# Replacements in a minibinder against a bacterial short chain dehydrogenase

The target was a bacterial short chain dehydrogenase.

Target sequence: MKYGVAGEYGRLDVLVNNAAVAAVGTVGDIGTADWRQVMSVVADGTFFMSRAALPHLRAVGGNIVNVGSVSGLGGDWGLAAYNAAKGAVVNLTHAMALDHGAEGVRVNAVHPSLTATEMATPVVESETAMAAFRQRIPMQRAAEPEEVADVIAFLASADARFVNGVQIPVDGGLRASSGQPRMF

Starting binder sequence: MTIELDTEALARVIMERLVDLLDDGKPPAVVVATEPFEDDPLELEENLVEGARRYARVREEYLARKRAR

The two are predicted to dock like this:
């Protein structure tokens, strides 16, 4: 008798690593416990679940989509632990894509920025906060959660069957910027 | 200070979109991870099972909602 997901479903087609927590603070300010929690949930969580899922995914040619962040692709003021943890997800995605591609397992990541979840409502409804975000987001708004999910679903689908190891910002153009303020 | 992110609400939207894109009459087994984990092989396998059960539950609810429209 098979045990676990193989026993109950006979397969595992997709793992989406989506667990996350953040901590506010600089390297000089963040306590060890907050640092460890952010790294444990985000980086270790991605690693542990992927390791557990790989035998099942390999058996059927399944795939992994990691939910990263633009904060893994660049830094933010006051988010040192989150930046580090999401940066680990970026390069872990590369490593797994390389190591498991020959096994028929694709591993890719999406990198959202400001997304209009219920938690983000105070930011999205603040004109001051949104004016600041609009200076950085060419599409001038937060993404809807469905718009992030659309890209995840594409990467998980057969339409992406030769897409492996990519880092896709879902950020309305935020990452296209050099970082210089708008001059013209 | 730690900030909890709204991963549960995002997970539901992700699962529903995967139903739309991946469903071909034989439902796939899908896990969208939302919780922290310990490095315990038995617990991790149980989390995969629970994740797949959650996806199946969301799929049934979502498809029922679409049929009622």
């Amino acid at each position: 008798m098979k045990y676990g997901v193989a026993g109950e479903y006979g397969r595992l087609d997709v793992l989406v690593n989506n667990a996350a927590v953040a901590a506010v603070g600089t390297v000089g300010d963040i306590g060890t416990a907050d640092w460890r929690q952010v790294m444990s949930v985000v980086a270790d969580g991605t690693f542990f679940m992927s390791r557990a899922a790989l035998p099942h995914l390999r058996a059927v040619g399944g795939n992994i989509v990691n939910v990263g962040s633009v904060s893994g692709l660049g830094g933010d003021w006051g988010l040192a632990a989150y930046n580090a943890a999401k940066g680990a997800v970026v390069n872990l995605t590369h490593a797994m894509a390389l190591d498991h591609g020959a096994e028929g397992v694709r591993v890719n990541a999406v990198h959202p920025s400001l997304t209009a979840t219920e938690m983000a409502t105070p930011v999205v409804e603040s004109e001051t906060a949104m004016a600041a975000f609009r200076q950085r987001i060419p599409m001038q708004r937060a993404a809807e959660p469905e718009e992030v999910a659309d890209v995840i679903a594409f990467l998980a689908s057969a339409d992406a069957r030769f897409v492996n190891g990519v880092q896709i910002p879902v950020d309305g153009g935020l990452r296209a910027s050099s970082g210089q303020p708008r001059m013209f | 200070m730690t900030i909890e992110l709204d991963t549960e609400a995002l997970a539901r939207v992700i699962m529903e979109r995967l139903v739309d894109l991946l469903d071909d009459g034989k439902p796939p087994a899908v896990v969208v991870a939302t919780e922290p984990f310990e490095d315990d092989p038995l617990e991790l396998e149980e989390n995969l099972v629970e994740g797949a059960r959650r996806y199946a539950r969301v799929r049934e609810e979502y498809l029922a909602r679409k049929r009622a429209r």

All structures and outcomes described here were computed, and none reflects a measured affinity.

## Step 1: T7V and A11S

Both replacements lay in the binder's first helix. Thr7 contacted target Asn18, Ala19 and Ala20, while Ala11 only grazed Asn18. The pair was predicted to be harmless, and the starting design remained the current lead. Val7 kept a backbone hydrogen bond to target Asn18 but lost Ala19, and Ser11 added a hydrogen bond to Asn18. These small changes may have offset each other.

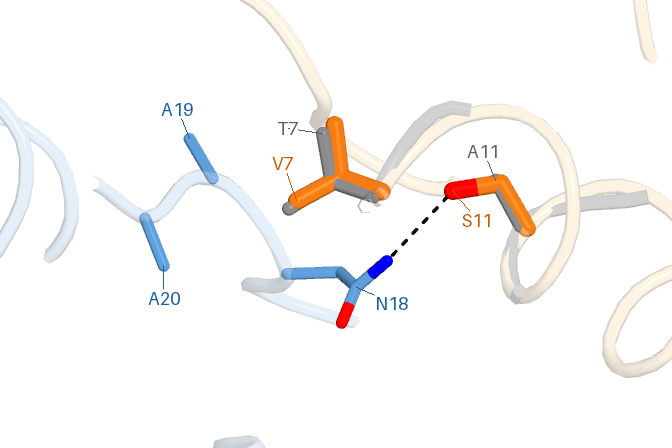
T7V and A11S beside target Asn18, Ala19 and Ala20, with old side chains in gray, new ones in orange and target residues in blue. In every panel, a dashed line is a polar contact in that particular model; the text goes by what most predictions agree on, which may be fewer bonds.

## Step 2: E4L and E35R

Binder Glu4, in the first strand, lay at the edge of target Val21 and Met119, and loop residue Glu35 brushed target Ala19. Replacing both was predicted to be neutral, and the changes were not kept. Leu4 and Arg35 stayed just as peripheral, which probably explains why their charge mattered little.

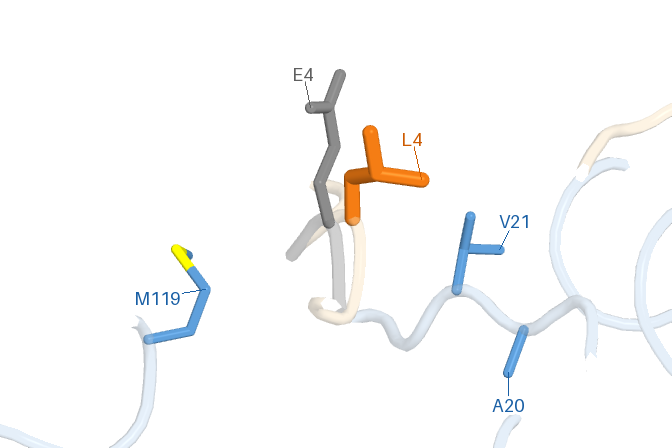
E4L with target Ala20, Val21 and Met119.

## Step 3: A52I

Ala52, in the binder's second helix, touched only target Tyr9. Isoleucine was predicted to stabilize the complex, and this variant became the current lead. Ile52 reached target Val5 and Leu12 as well as Tyr9, suggesting that it filled a hydrophobic space too large for alanine. An unfavorable approach between binder Lys26 and target Arg11 also disappeared.

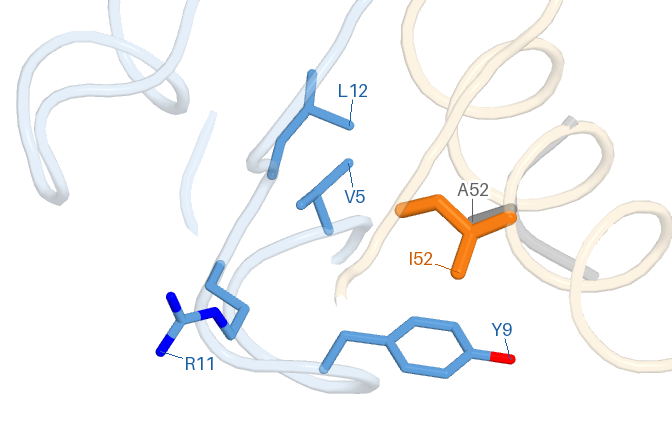
A52I with target Val5, Tyr9, Arg11 and Leu12.

## Step 4: V32M

In the binder's second strand, Val32 rested against target Val16. Methionine here was predicted to be harmful and was dropped. Met32 contacted target Val16 and Asn18, while binder Thr7 lost target Ala19. The contacts did not clearly explain the result, although valine generally suits a strand better than methionine does.

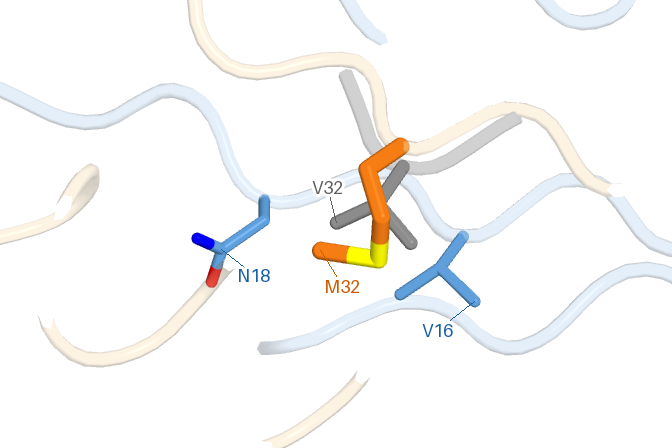
V32M beside target Val16 and Asn18.

## Step 5: L22I

Binder Leu22, in the first helix, lay against target Ala156 and Ser157. Its isomer left predicted stability about the same, so the current lead stood. Ile22 retained only the Ser157 contact, implying that the exact fit against Ala156 was of little importance.

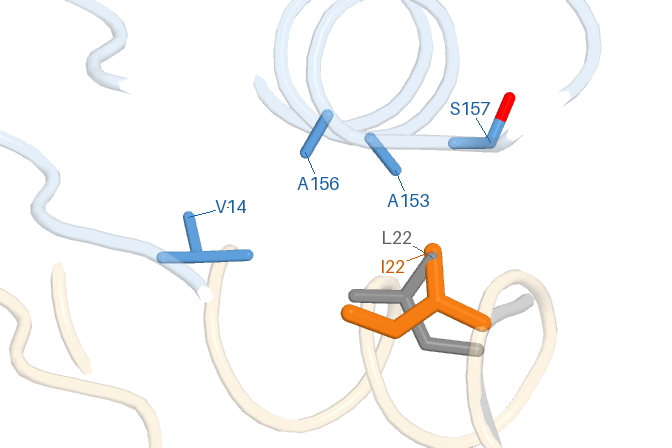
L22I with target Val14, Ala153, Ala156 and Ser157.

## Step 6: A29V and V30F

These replacements were neighbors in the binder's second strand. Ala29 touched target Arg11 and formed backbone hydrogen bonds with Asp13 and Val14, and binder Val30 sat against that same valine. Together they were predicted to destabilize the complex severely and were discarded. Val29 lost the hydrogen bonds and touched only target Leu12, while Phe30 scarcely reached Val14. The added bulk probably pried this end of the strand off the target, though neither replacement was tested alone.

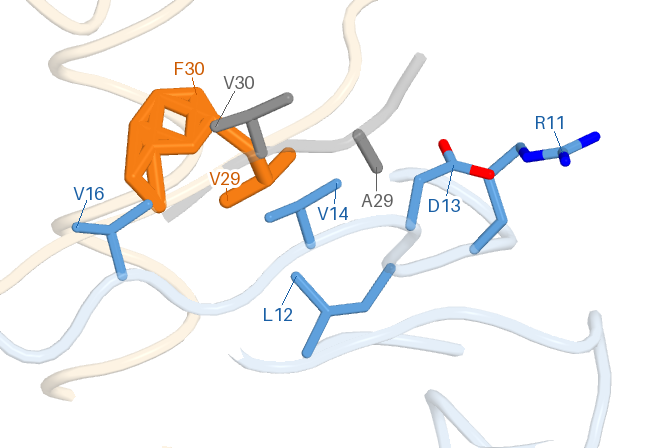
A29V and V30F with target Arg11, Leu12, Asp13 and Val14.

## Step 7: V31N and A33I

Farther along that strand, binder Val31 contacted target Leu12 and Leu15 and paired with the backbone of Val14 and Val16. Binder Ala33 paired with target Val16, Asn18 and Ala19. The combination was predicted to be harmful and was not retained. Asn31 lost target Leu12, and Ile33 gained target Leu15, Asn17 and Met49 but gave up the backbone bond to Asn18. Either a polar group in a hydrophobic setting or the disturbed pairing could have been responsible.

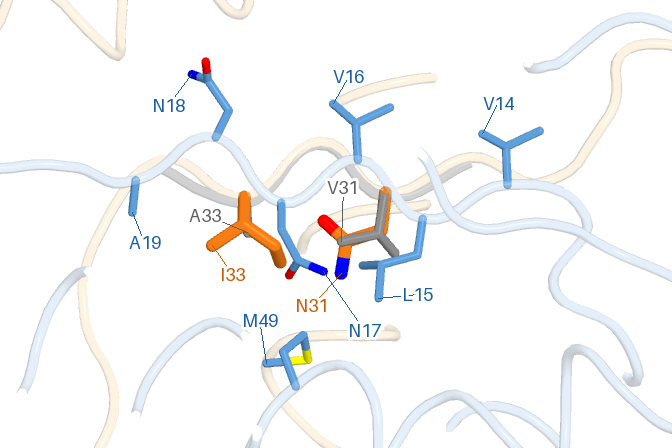
V31N and A33I with target Val14 through Ala19 and Met49.

## Step 8: R17Y

From the binder's first helix, Arg17 lay across target Ala149, Asp150 and Ala153 and formed a salt bridge with Asp150. Tyrosine was predicted to be very harmful, so arginine stayed. Tyr17 touched target Glu146, Ala149 and Asp150 but offered no positive charge to this acidic patch. Loss of the salt bridge was the likely cause.

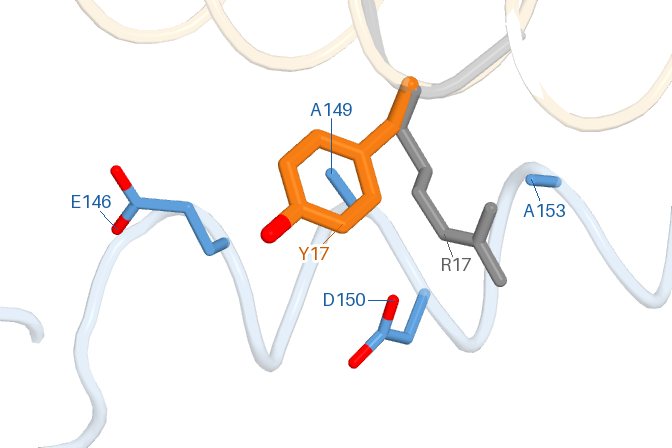
R17Y with target Glu146, Ala149, Asp150 and Ala153.

## Step 9: V13L and L18V

In the same helix, binder Val13 met target Pro145 and Glu146, and binder Leu18 met target Ala153. The exchange was predicted to be harmless, leaving the current lead in place. Both new side chains kept the same partners, so these sites appeared to tolerate modest changes in aliphatic size.

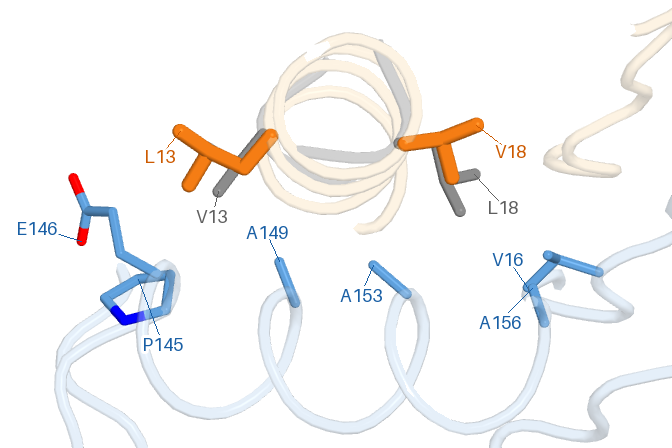
V13L and L18V with target Pro145, Glu146, Ala149 and Ala153.

## Step 10: T2I and L10M

Binder Thr2, in the first strand, contacted target Asp34, and Leu10, in the first helix, contacted target Pro145. Predicted to be helpful, both replacements were carried into the current lead. Ile2 additionally reached target Gln37, and Met10 added target Thr117 and Val148. Broader packing plausibly accounted for the gain, but the two contributions could not be separated.

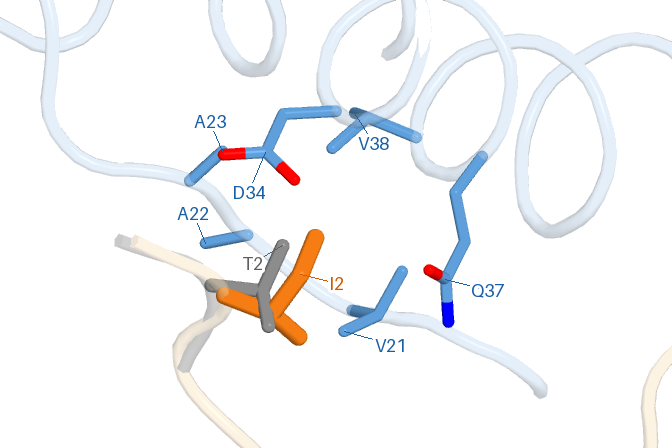
T2I with target Ala22, Asp34, Gln37 and Val38.

## Step 11: E4W and A29K

Binder Glu4 made only glancing contact with target Val21 and Met119, whereas Ala29 touched target Arg11 and paired with Asp13 and Val14. The larger side chains were predicted to have a neutral effect and were not adopted. Trp4 settled against target Val21, and Lys29 added target Tyr9 with its backbone bonds intact. Size alone at position 29 therefore seemed not to explain step 6, leaving valine's branching or Phe30 as likelier causes.

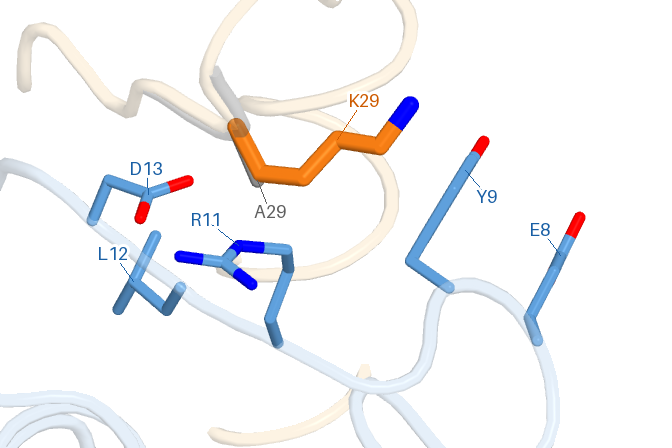
A29K with target Glu8, Tyr9, Arg11 and Asp13.

## Step 12: E38N and L44Y

Binder Glu38, in a loop, skimmed target Phe48, and Leu44, in the second helix, leaned on the same ring. Predicted stability hardly moved, and the current lead was unchanged. Asn38 had no lasting contact, while Tyr44 reached target Phe48 and Met49. Losses elsewhere, including binder Pro36 against target Val41, may have balanced that addition.

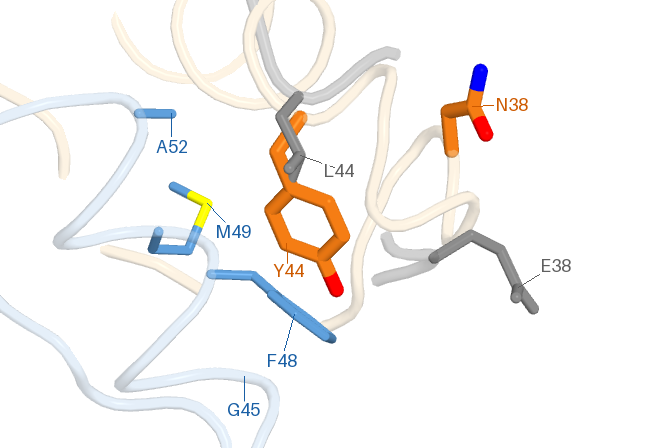
L44Y and E38N with target Gly45, Phe48, Met49 and Ala52.

## Step 13: R53K

Arg53, in the binder's second helix, had no persistent target contact in the current lead. Lysine was predicted to be harmless and was not carried forward. It preserved the charge and touched target Tyr9, a contact that apparently added little.

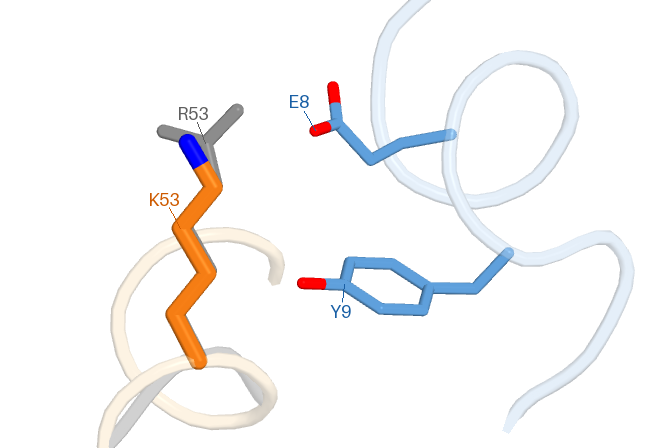
R53K beside target Glu8 and Tyr9.

## Step 14: L21I and E38K

Binder Leu21, in the first helix, contacted target Ala153 and Ser157, and Glu38 sat at the margin of target Phe48. No appreciable change in stability was predicted, and neither replacement was kept. Ile21 retained only Ala153, and Lys38 remained marginal. As in step 12, the charge at position 38 seemed unimportant.

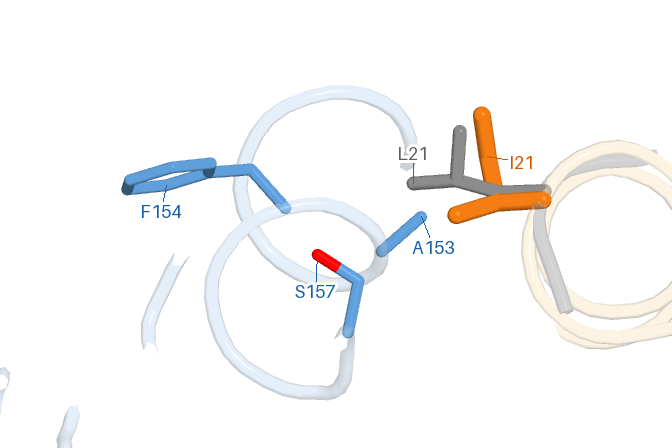
L21I with target Ala153, Phe154 and Ser157.

## Step 15: L48Y

Leu48, in the binder's second helix, nestled among target Met49, Ala52 and Ala53. Tyrosine was predicted to destabilize the complex and was rejected. Tyr48 hydrogen-bonded to the backbone of target Arg11 and touched Leu12, Met49 and His56. Meanwhile, binder Glu45 lost its hydrogen bond to target His56, and binder Ile52 lost target Leu12. The ring probably made its contacts at its neighbors' expense.

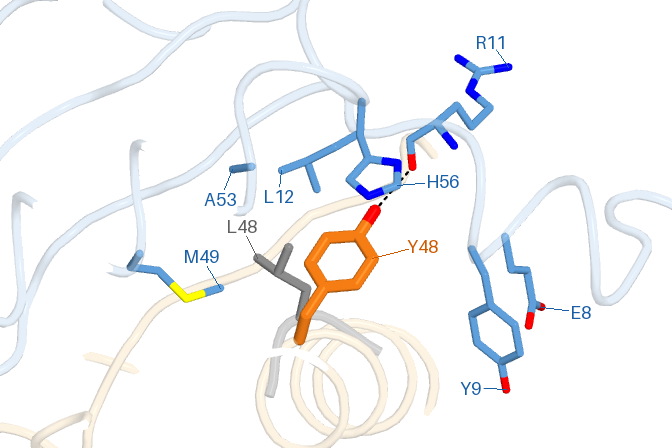
L48Y with target Arg11, Leu12, Met49, Ala53 and His56.

## Step 16: F37A and A56L

Binder Phe37, in a loop, touched target Met49, while Ala56, in the second helix, had no regular partner. This pair was predicted to stabilize the complex and joined the current lead. Ala37 contacted target Phe48 and Met49, and Leu56 reached target Tyr9. The gain could have come from a closer-fitting loop, fuller coverage of the tyrosine, or both.

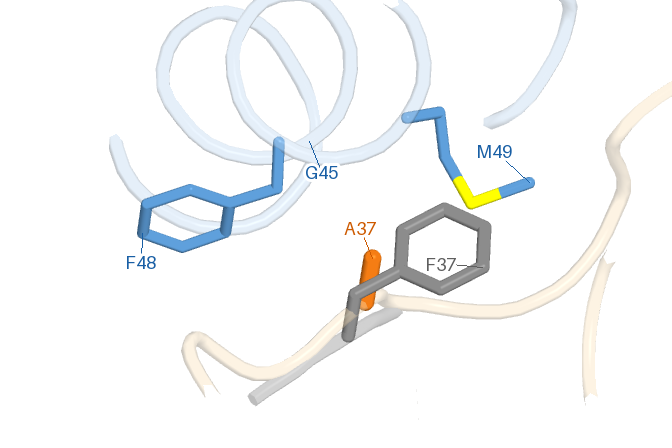
F37A with target Gly45, Phe48 and Met49.

## Step 17: A11H and E45H

Binder Ala11 lay just within reach of target Asn18. In the second helix, Glu45 touched target Gly4 and hydrogen-bonded to His56 and the backbone of Val5. The two histidines were predicted to be harmful and were set aside. His11 gained a hydrogen bond to target Asn18 as binder Thr7 lost its own, and His45 held no steady contact. Losing the glutamate's bonds was a plausible cause, but crowding by His11, which is larger than the serine of step 1, could also have contributed.

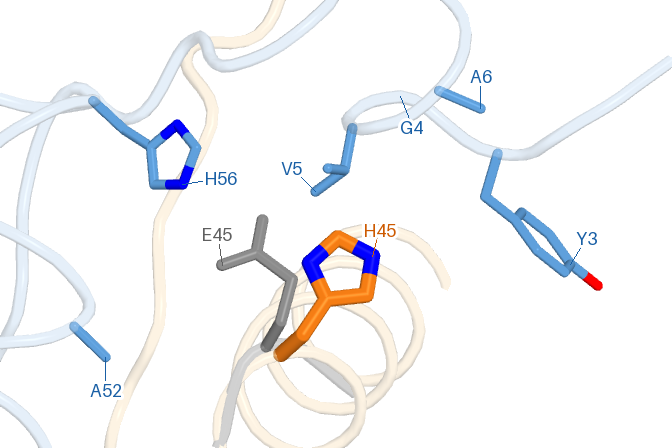
E45H with target Tyr3, Gly4, Val5 and His56.

## Step 18: L42A

Leu42, in the binder's second helix, made no sustained contact with the target. Shortening it was predicted to be neutral, and the current lead was retained. Ala42 was equally detached, consistent with a position outside the interface.

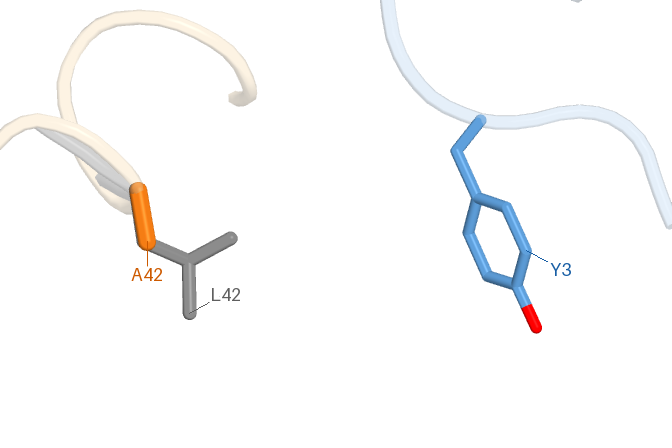
L42A with target Tyr3.

## The final design

The best design was that of step 16, carrying A52I, T2I, L10M, F37A and A56L. Its interface was modelled with confidence, and its complex was predicted to be far more stable than the starting one.

Final binder sequence: MIIELDTEAMARVIMERLVDLLDDGKPPAVVVATEPAEDDPLELEENLVEGIRRYLRVREEYLARKRAR

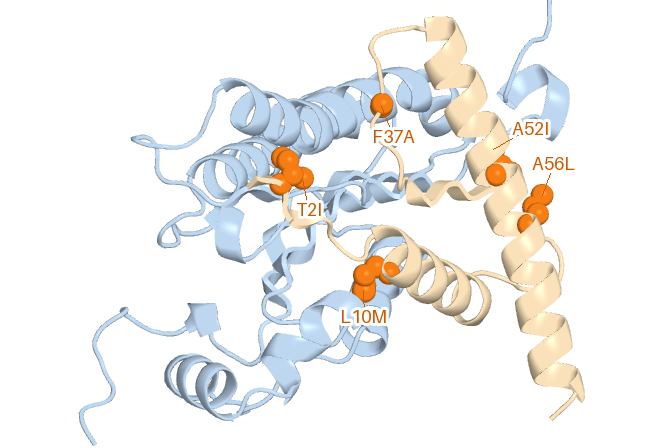
The whole final complex, with the target in pale blue, the binder in pale orange and side chains that differ from the start as orange spheres.

## What the target wants from a binder

The predictions favored a binder anchored by backbone pairing, with Met1 and Ile3 against target Val24 and Ala22, and Ala29, Val31 and Ala33 along target Asp13 to Ala19. Alanine and valine in their original order suited the second strand, although position 29 also accepted lysine. The favored polar anchors were binder Arg17, opposite target Asp150, and probably binder Glu45, bonded to target Val5 and His56.

Around these anchors, the predictions favored aliphatic side chains. Leucine suited binder position 48, and isoleucine at 52 covered target Val5, Tyr9 and Leu12. Binder Ile2 with Met10, and Ala37 with Leu56, were supported only as pairs. Binder positions 4, 35, 38 and 42 appeared permissive.

The changes to avoid, according to the predictions, were those that loosened the second strand's pairing, lengthened Val32 to methionine, removed the charged anchors or placed a bulky ring at position 48. New contacts did not appear to compensate when they displaced these interactions.